# Side-chain swaps in an antibody Fv directed at a Rieske subunit

The target was the Rieske iron-sulfur subunit of a bacterial cytochrome bc1 complex.

Target sequence: MIDAGGSRRPAVTGGDMKFSEIPEGEGVKGEIDGRNVAAFKATETELLLFENSCTHMNCPTDWNKEDKTWDCPCHGSRFYAYGSVINGPATEPLQQLDFRVENDEIILF

Starting Fv, with heavy (H:) and light (L:) chains each numbered sequentially: VH: EVQLLESGGGLVQPGGSLRLSCAASGLTDDDGPMTWVRQAPGKGLEWVSGILSGSGYTYYADSVKGRFTISRDNSKNTLYLQMNSLRAEDTAVYYCAKASIIRLSFEYWGQGTLVTVSS VL: DIQMTQSPSSLSASVGDRVTITCRSSQGIYRRLAWYQQKPEKAPQSLIYAAYNLASGVPSRFSGSGSGTDFTLTISNLQPEDFATYYCQQQAKNPLTFGGGTKVEIK

Folding the sequences together gives this model.
Amino acid sequence: MIDAGGSRRPAVTGGDMKFSEIPEGEGVKGEIDGRNVAAFKATETELLLFENSCTHMNCPTDWNKEDKTWDCPCHGSRFYAYGSVINGPATEPLQQLDFRVENDEIILF
Amino acid sequence: EVQLLESGGGLVQPGGSLRLSCAASGLTDDDGPMTWVRQAPGKGLEWVSGILSGSGYTYYADSVKGRFTISRDNSKNTLYLQMNSLRAEDTAVYYCAKASIIRLSFEYWGQGTLVTVSS
Amino acid sequence: DIQMTQSPSSLSASVGDRVTITCRSSQGIYRRLAWYQQKPEKAPQSLIYAAYNLASGVPSRFSGSGSGTDFTLTISNLQPEDFATYYCQQQAKNPLTFGGGTKVEIK
């Protein structure tokens, strides 16, 4: 969890989320370097990574396995698996994060 | 291979109704949303409606909301568009399309069915 | 709704030419942009996804670029089969709107 007091912990690899542990065709929530992330593994080789923060008022989203969507519980915004807006009140897609995979570790940039 | 085939188009008077069908084959269980896109003669493409594959949550362009209903019958692998209260501006070729969950695009398209709304 | 503005609406070009088509969104969409090719009397076909990735089977003379609000489709070494209408589409939020199209005609 990122500290709400405005300080950022030093980056340390080894969050909760490994590339190989994410099921193909599914989304998972996790933490990488103290940041809450939403990860969708589209194929064995294709991962999409988002900051897990609804673009309306920053509530974390939940993965909806039935619809393959990210659902915000606070005000009902919904996002496609790839982060685009299905319905508001959010008006902007989930923030996509750049990353690389090295030795099964997901490393943010 | 995914194939989409639309049917049900034709000539209808203003205020009338039509139901379009889109027969799908080659789909997998984890497909992205199905959509309808239309193109008025000589004009550009207009997104009309979509339906999520799981819950069947539906969404519509403002121009058709309240008049058109998208639905699907999974036992027949068929997508429908019920069009009520038709207007002249609904005249178009209607395409069935399949959004890709891994590519940000409509990857598969049918060949379209023409709807003409005229007195 | 996100408006998509394409320009030009039409252009004339010769085989071998390099052509450039632009697409502008009314708000930032990052790289959530698709390009489609449509030949007369045919359905559209996916050409480019996520702003710059070629769809399967698309020749390398097609390329896409841009991010944010300004996007470009470039066709190098124009071929006879490339005379068609091209549409951009934003994939950032519903409704997933299209640009007005650019017709590429033989000169």

Every structure and binding outcome described here was computed rather than measured.

## The surface around Y82, S84 and D67

With H:L104F, the first candidate was predicted to hold the target about as firmly as the starting design. This CDR-H3 leucine lay against the target's Y82 (target residues carry no prefix), and phenylalanine did the same. Either hydrophobic side chain apparently sufficed to cover the tyrosine, and the parent sequence was retained.

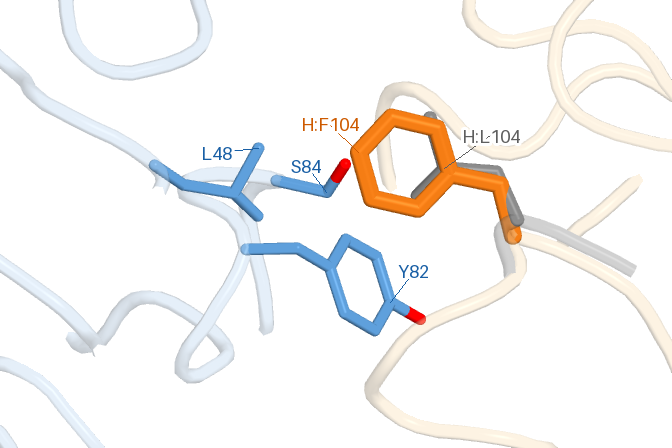
H:L104F is shown near L48, Y82 and S84, with the old side chain gray, the new one orange and target residues blue. Dashes in these pictures mark polar contacts in a single prediction; the text follows the consensus of the predictions, so the two can differ.

When H:G56P and L:R32K were made together, predicted recognition deteriorated sharply. In CDR-L1, L:R32 had hydrogen-bonded to S84 and the Y82 backbone while resting on P93. Lysine, with its single charged amine, kept the backbone bond but lost the one to S84. In CDR-H2, proline gave up the glycine's glancing contact with D67, and neighboring H:Y57 moved from I86 to R78. Either swap could have been responsible.

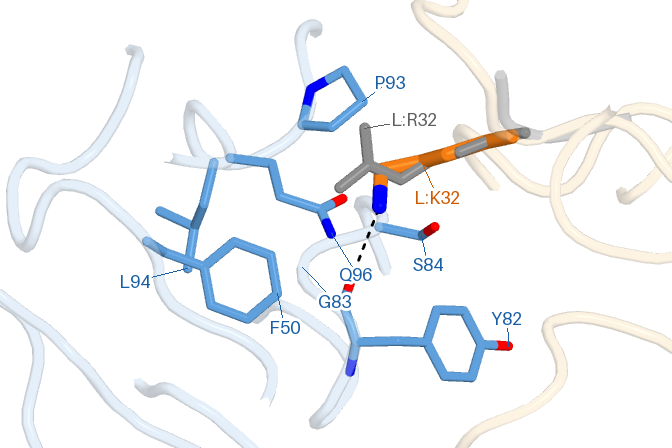
L:R32K is shown beside Y82, S84 and P93.

The effect of H:S55G with L:N94G on modelled binding was severely detrimental, and the candidate had no reliable placement on the target. H:S55 had bonded to D67 through both its hydroxyl and its backbone. In CDR-L3, L:N94 had contacted Y80 and I86 and hydrogen-bonded to Y80 and the backbones of V85 and I86. Two glycines removed the side-chain bonding groups and probably loosened both loops.

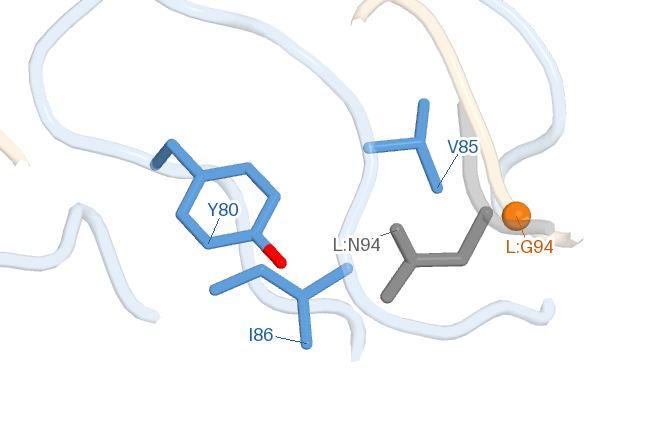
L:N94G is shown beside Y80, V85 and I86.

The next candidate combined H:G56P with L:R32Y, which greatly worsened predicted binding. No trustworthy complex emerged. Tyrosine could not be expected to reproduce the multiple hydrogen bonds of arginine, but the proline was again present and may have distorted CDR-H2.

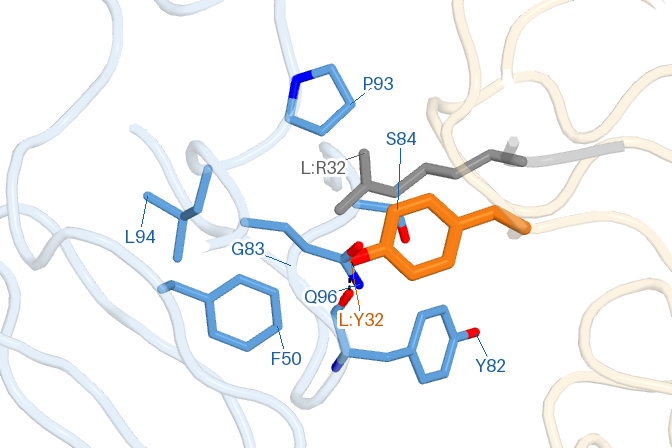
L:R32Y is shown among F50, Y82, S84 and P93.

With H:G56L alone, the modelled binder held the target less firmly. Glycine had only brushed D67, and leucine found no lasting partner, so contacts explained little. The loop may have needed a backbone conformation most accessible to glycine, which would also fit both proline candidates.

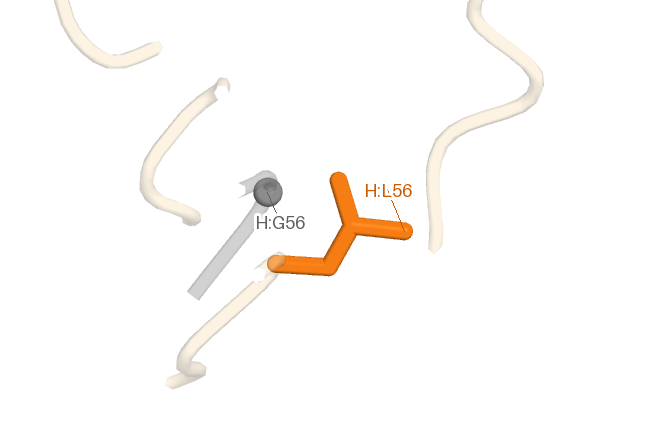
H:G56L is shown with no target residue close enough to be drawn.

Once L:R32E and L:L96A were introduced, computed recognition fell steeply, and the binding pose became uncertain. Glutamate reversed the charge and could not donate the hydrogen bond that arginine had offered the Y82 backbone. L:L96 had merely grazed Y80, although shrinking it might have disturbed the support beneath CDR-L3.

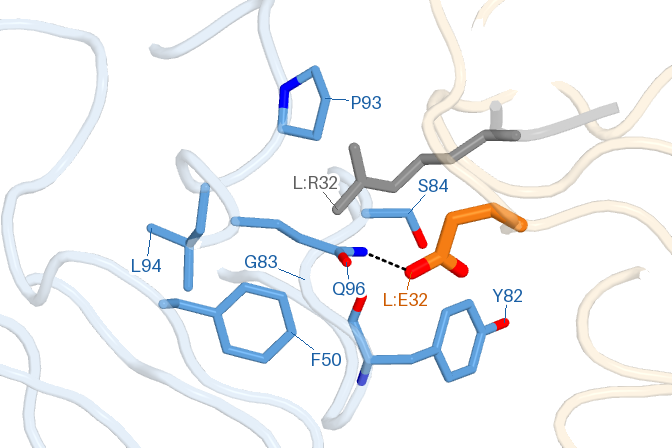
L:R32E is shown near Y82, S84 and P93.

The predicted effect of H:S55Y with L:R32S was strongly unfavorable, again without a dependable pose. A bulky ring replaced the small hydroxyl-bearing residue at D67, while a short serine replaced the arginine that had reached Y82 and S84. Two polar anchors were altered at once, so their shares of the loss could not be separated.

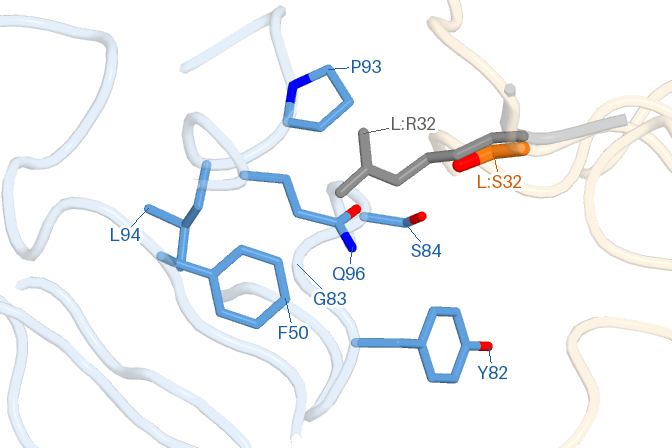
L:R32S, laid onto the parent's pose, is shown near Y82, S84 and P93.

## The S84–N87 strand and its neighboring loop

The pairing of H:Y57N and L:A92L weakened predicted binding. Leucine preserved the alanine's backbone pairing with V85 and its contact with P93. Asparagine, however, lost the tyrosine's packing on I86 and only skimmed R78. Nearby, H:L52 also left I86, and H:Y59 traded its hydrogen bond with Y80 for one with N87. Poorer coverage of the hydrophobic I86 was a plausible cause, although neither swap was tested alone.

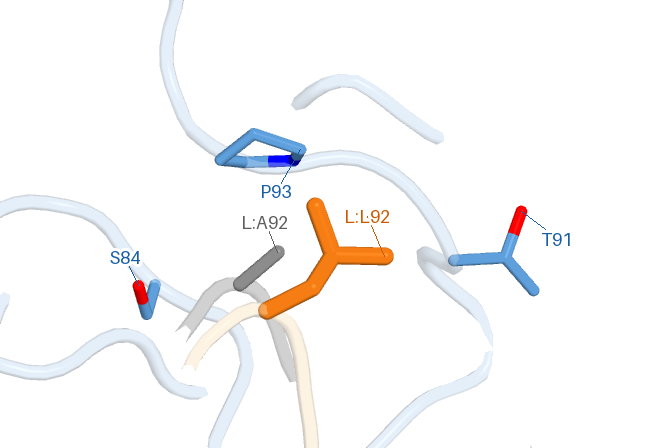
L:A92L is shown beside S84, T91 and P93.

With L:R32A and L:Q91T, the binder was expected to grip the target less firmly. Threonine kept the bond that L:Q91 had made to S84, as suited an interaction made by the main chain. Alanine lost both of the arginine's hydrogen bonds and its contact with P93, making it the likelier source of the decline.

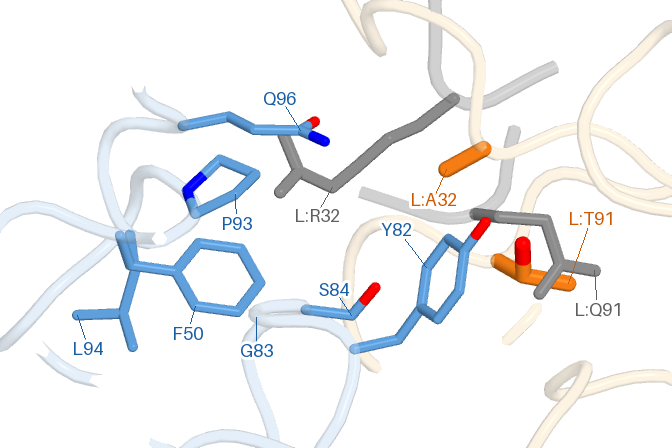
L:R32A and L:Q91T are shown around Y82, S84 and P93.

When L:Y30E and L:K93R were made, predicted recognition improved, and this candidate became the parent sequence. Arginine lay along V85 and T91 as lysine had, and added a hydrogen bond to the T91 backbone. Glutamate made no persistent contact, whereas L:Y30 had lightly touched Q96 and D98. In CDR-H1, H:D31 also came to rest on K68. The gain could not be assigned to either swap.

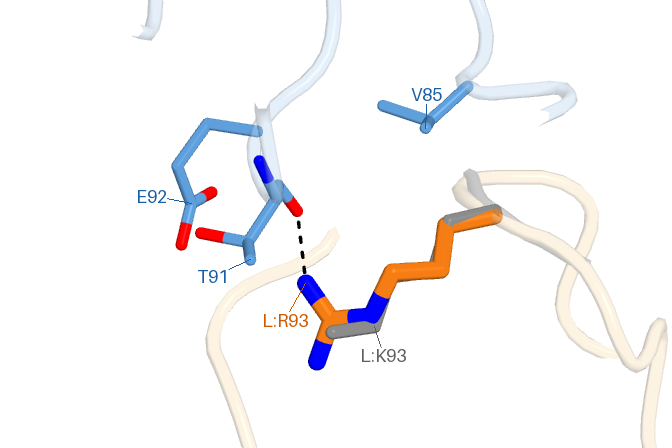
L:K93R is shown beside V85, T91 and E92.

## The heavy-chain loops and the rim of the site

The effect of H:S100T on computed binding was favorable, and the swap was carried forward. Serine had been in marginal contact with Y82, and threonine had no stable target contact, yet H:L104 now reached Y80 as well. The branched side chain may have helped indirectly by settling the shape of CDR-H3.

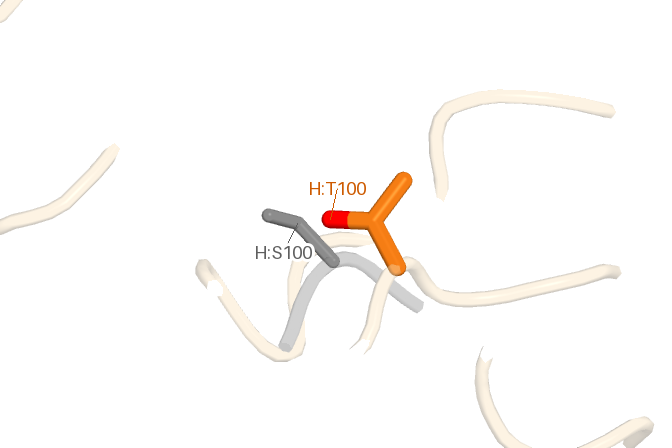
H:S100T is shown with no target residue near enough to appear.

Another candidate joined H:G54D to the reversion L:R93K, which worsened modelled binding considerably. Lysine retained V85 but lost both the packing and the hydrogen bond at T91. Aspartate pressed against E66, where glycine had only approached E66 and D67. Placing a negative charge beside these two acidic residues probably contributed, though the reversion confounded that reading.

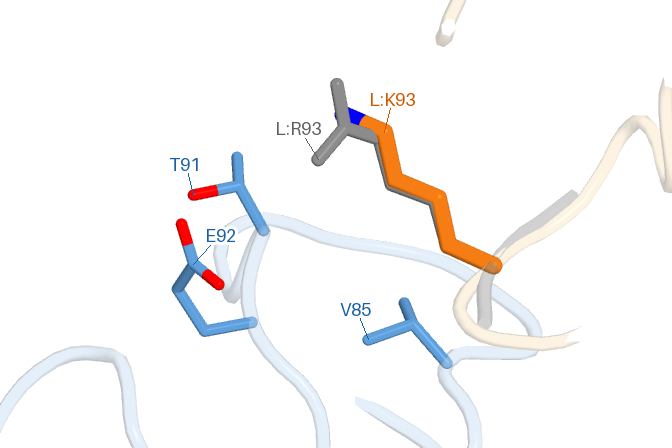
L:R93K is shown beside V85, T91 and E92.

With H:Y57R and H:Y59K, the binder was predicted to hold the target far less firmly, and no credible pose was found. Both CDR-H2 tyrosines had covered I86, with H:Y57 by now bonding to N87 and H:Y59 packing against and bonding to Y80. Flexible cations were presumably poor substitutes for these rings, particularly near the positively charged R78.

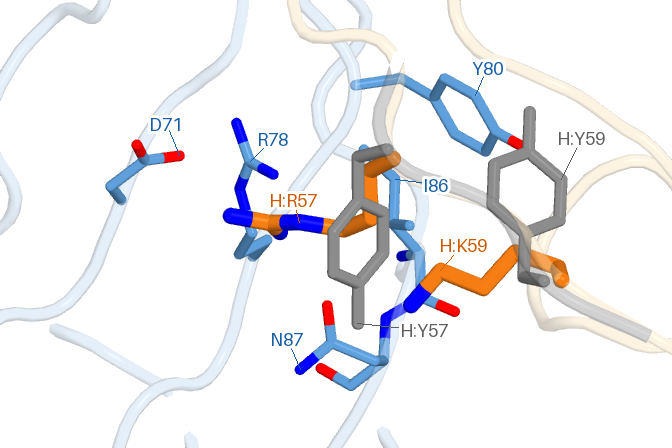
H:Y57R and H:Y59K, laid onto the parent's pose, are shown near R78, Y80, I86 and N87.

After H:I101L and H:R103S were introduced, modelled recognition improved, and both swaps entered the parent sequence. Isoleucine had contacted only F40, whereas leucine, branching farther from the backbone, also reached K68 and A81. H:R103 had lacked a steady partner, and serine just touched Y82. Broader packing offered a reasonable explanation, but removal of an unpaired charge could also have helped.

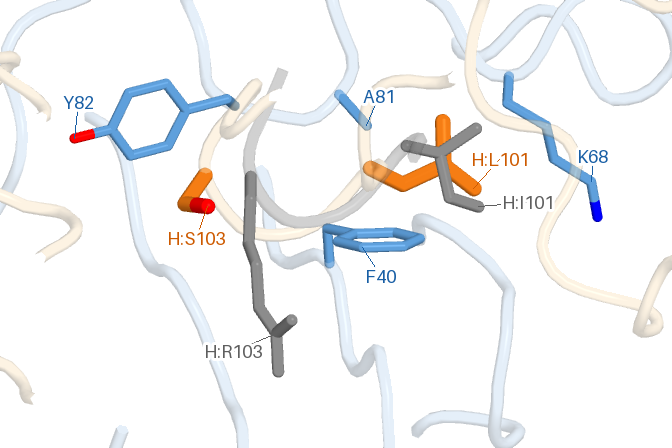
H:I101L and H:R103S are shown among F40, K68, A81 and Y82.

The effect of L:R93I on predicted binding was essentially neutral, and the parent sequence stood. Isoleucine still packed against V85 and T91, although the bond to the T91 backbone disappeared, as did that between L:R32 and S84. Neither bond therefore seemed indispensable, and nonpolar contact with V85 and T91 may have compensated.

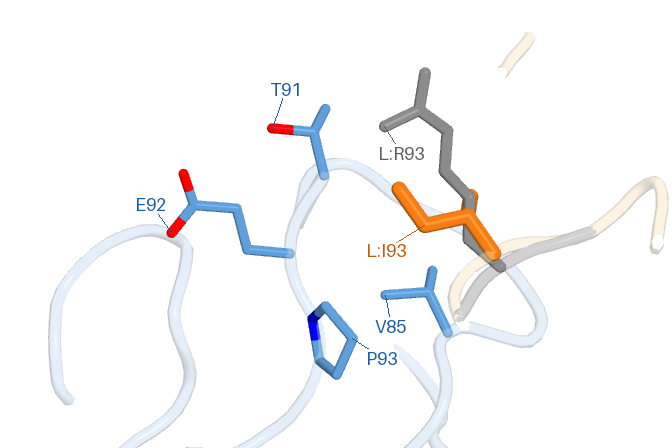
L:R93I is shown near V85, T91, E92 and P93.

The combination of L:R93Y and L:L96V substantially worsened computed binding. Tyrosine left V85 to lie against T91, E92 and P93, forming a hydrogen bond to E92. Valine lost the leucine's faint contact with Y80. H:P33 and H:L52 also separated from Y80, and H:L101 from A81, suggesting that new contacts at the edge did not repay a disturbed center.

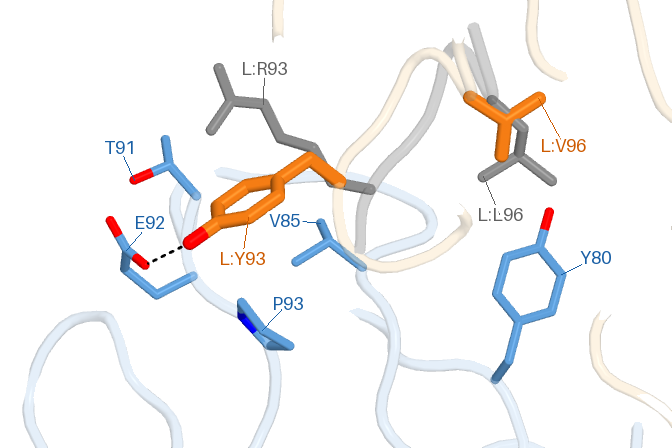
L:R93Y and L:L96V are shown with Y80, V85, T91, E92 and P93.

With H:I102L and L:N53Y, the modelled binder held the target about as firmly, and neither swap was kept. Leucine retained the isoleucine's contacts with A42, E46 and L48 but lost F40, so this patch appeared to accept either aliphatic shape. In CDR-L2, neither asparagine nor tyrosine engaged the target consistently.

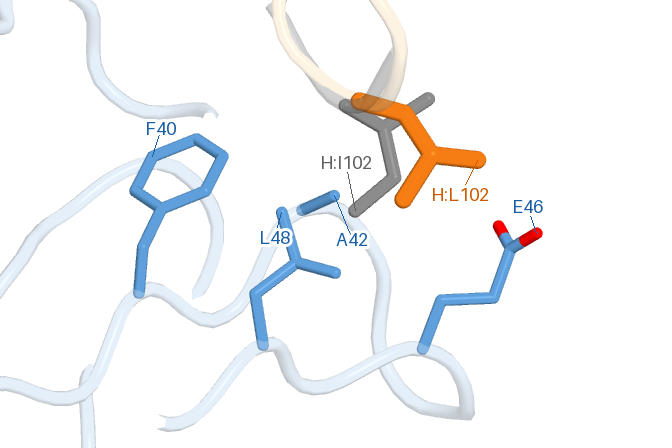
H:I102L is shown against F40, A42, E46 and L48.

When H:D31R and H:P33S were made in CDR-H1, predicted recognition deteriorated. Arginine still contacted K68, but placed like charges together. Serine scarcely reached Y80, on which the proline ring had rested. H:L52 also lost Y80, H:L101 lost A81, and H:I102 exchanged A42 for T43. Repulsion and thinner packing were both possible causes, and the parent sequence was retained.

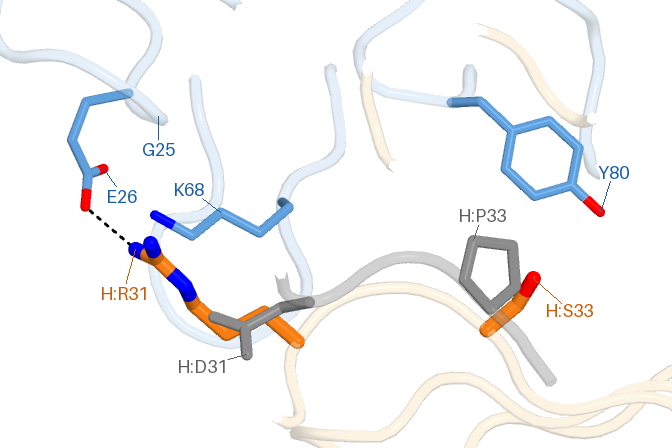
H:D31R and H:P33S are shown near E26, K68 and Y80.

## What the target asked of a binder

The best design overall carried L:Y30E, L:K93R, H:S100T, H:I101L and H:R103S. It had a confidently modelled interface and was predicted to bind far better than the starting Fv.

Final sequence: VH: EVQLLESGGGLVQPGGSLRLSCAASGLTDDDGPMTWVRQAPGKGLEWVSGILSGSGYTYYADSVKGRFTISRDNSKNTLYLQMNSLRAEDTAVYYCAKATLISLSFEYWGQGTLVTVSS VL: DIQMTQSPSSLSASVGDRVTITCRSSQGIERRLAWYQQKPEKAPQSLIYAAYNLASGVPSRFSGSGSGTDFTLTISNLQPEDFATYYCQQQARNPLTFGGGTKVEIK

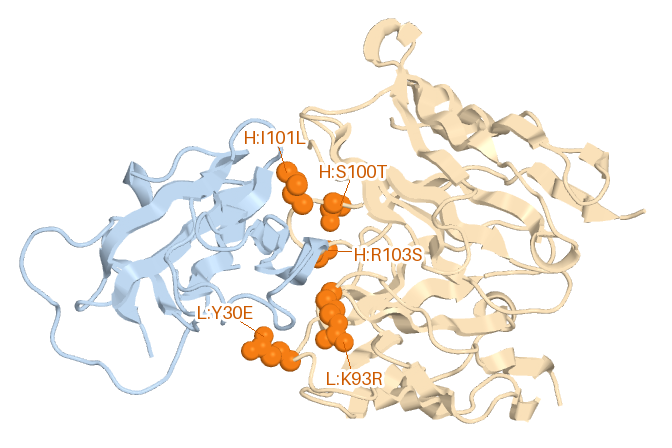
The final complex is shown with the target pale blue, the binder pale orange and the changed side chains as orange spheres.

The predictions favored a well-covered center at Y80 and I86, supplied by H:P33, H:L52 and the aromatic H:Y57 and H:Y59. Beside it, CDR-L3 followed the S84–I86 strand through the backbones of L:Q91, L:A92 and L:N94, with the asparagine adding polar contacts. Arginine at L:32 and serine at H:55 provided hydrogen bonds to the Y82–S84 segment and to D67, although these residues were only ever replaced in paired swaps.

In CDR-H3, the models favored threonine at H:100, leucine at H:101 together with serine at H:103, isoleucine or leucine at H:102, and leucine or phenylalanine at H:104. At L:93, either arginine or isoleucine suited V85 and T91.

The predictions argued against replacing H:G56 and, with the uncertainty of paired swaps, against shrinking L:L96, putting an acid near E66 and D67, or putting a base near K68. Above all, they favored keeping the rings and aliphatic side chains that enclosed Y80 and I86.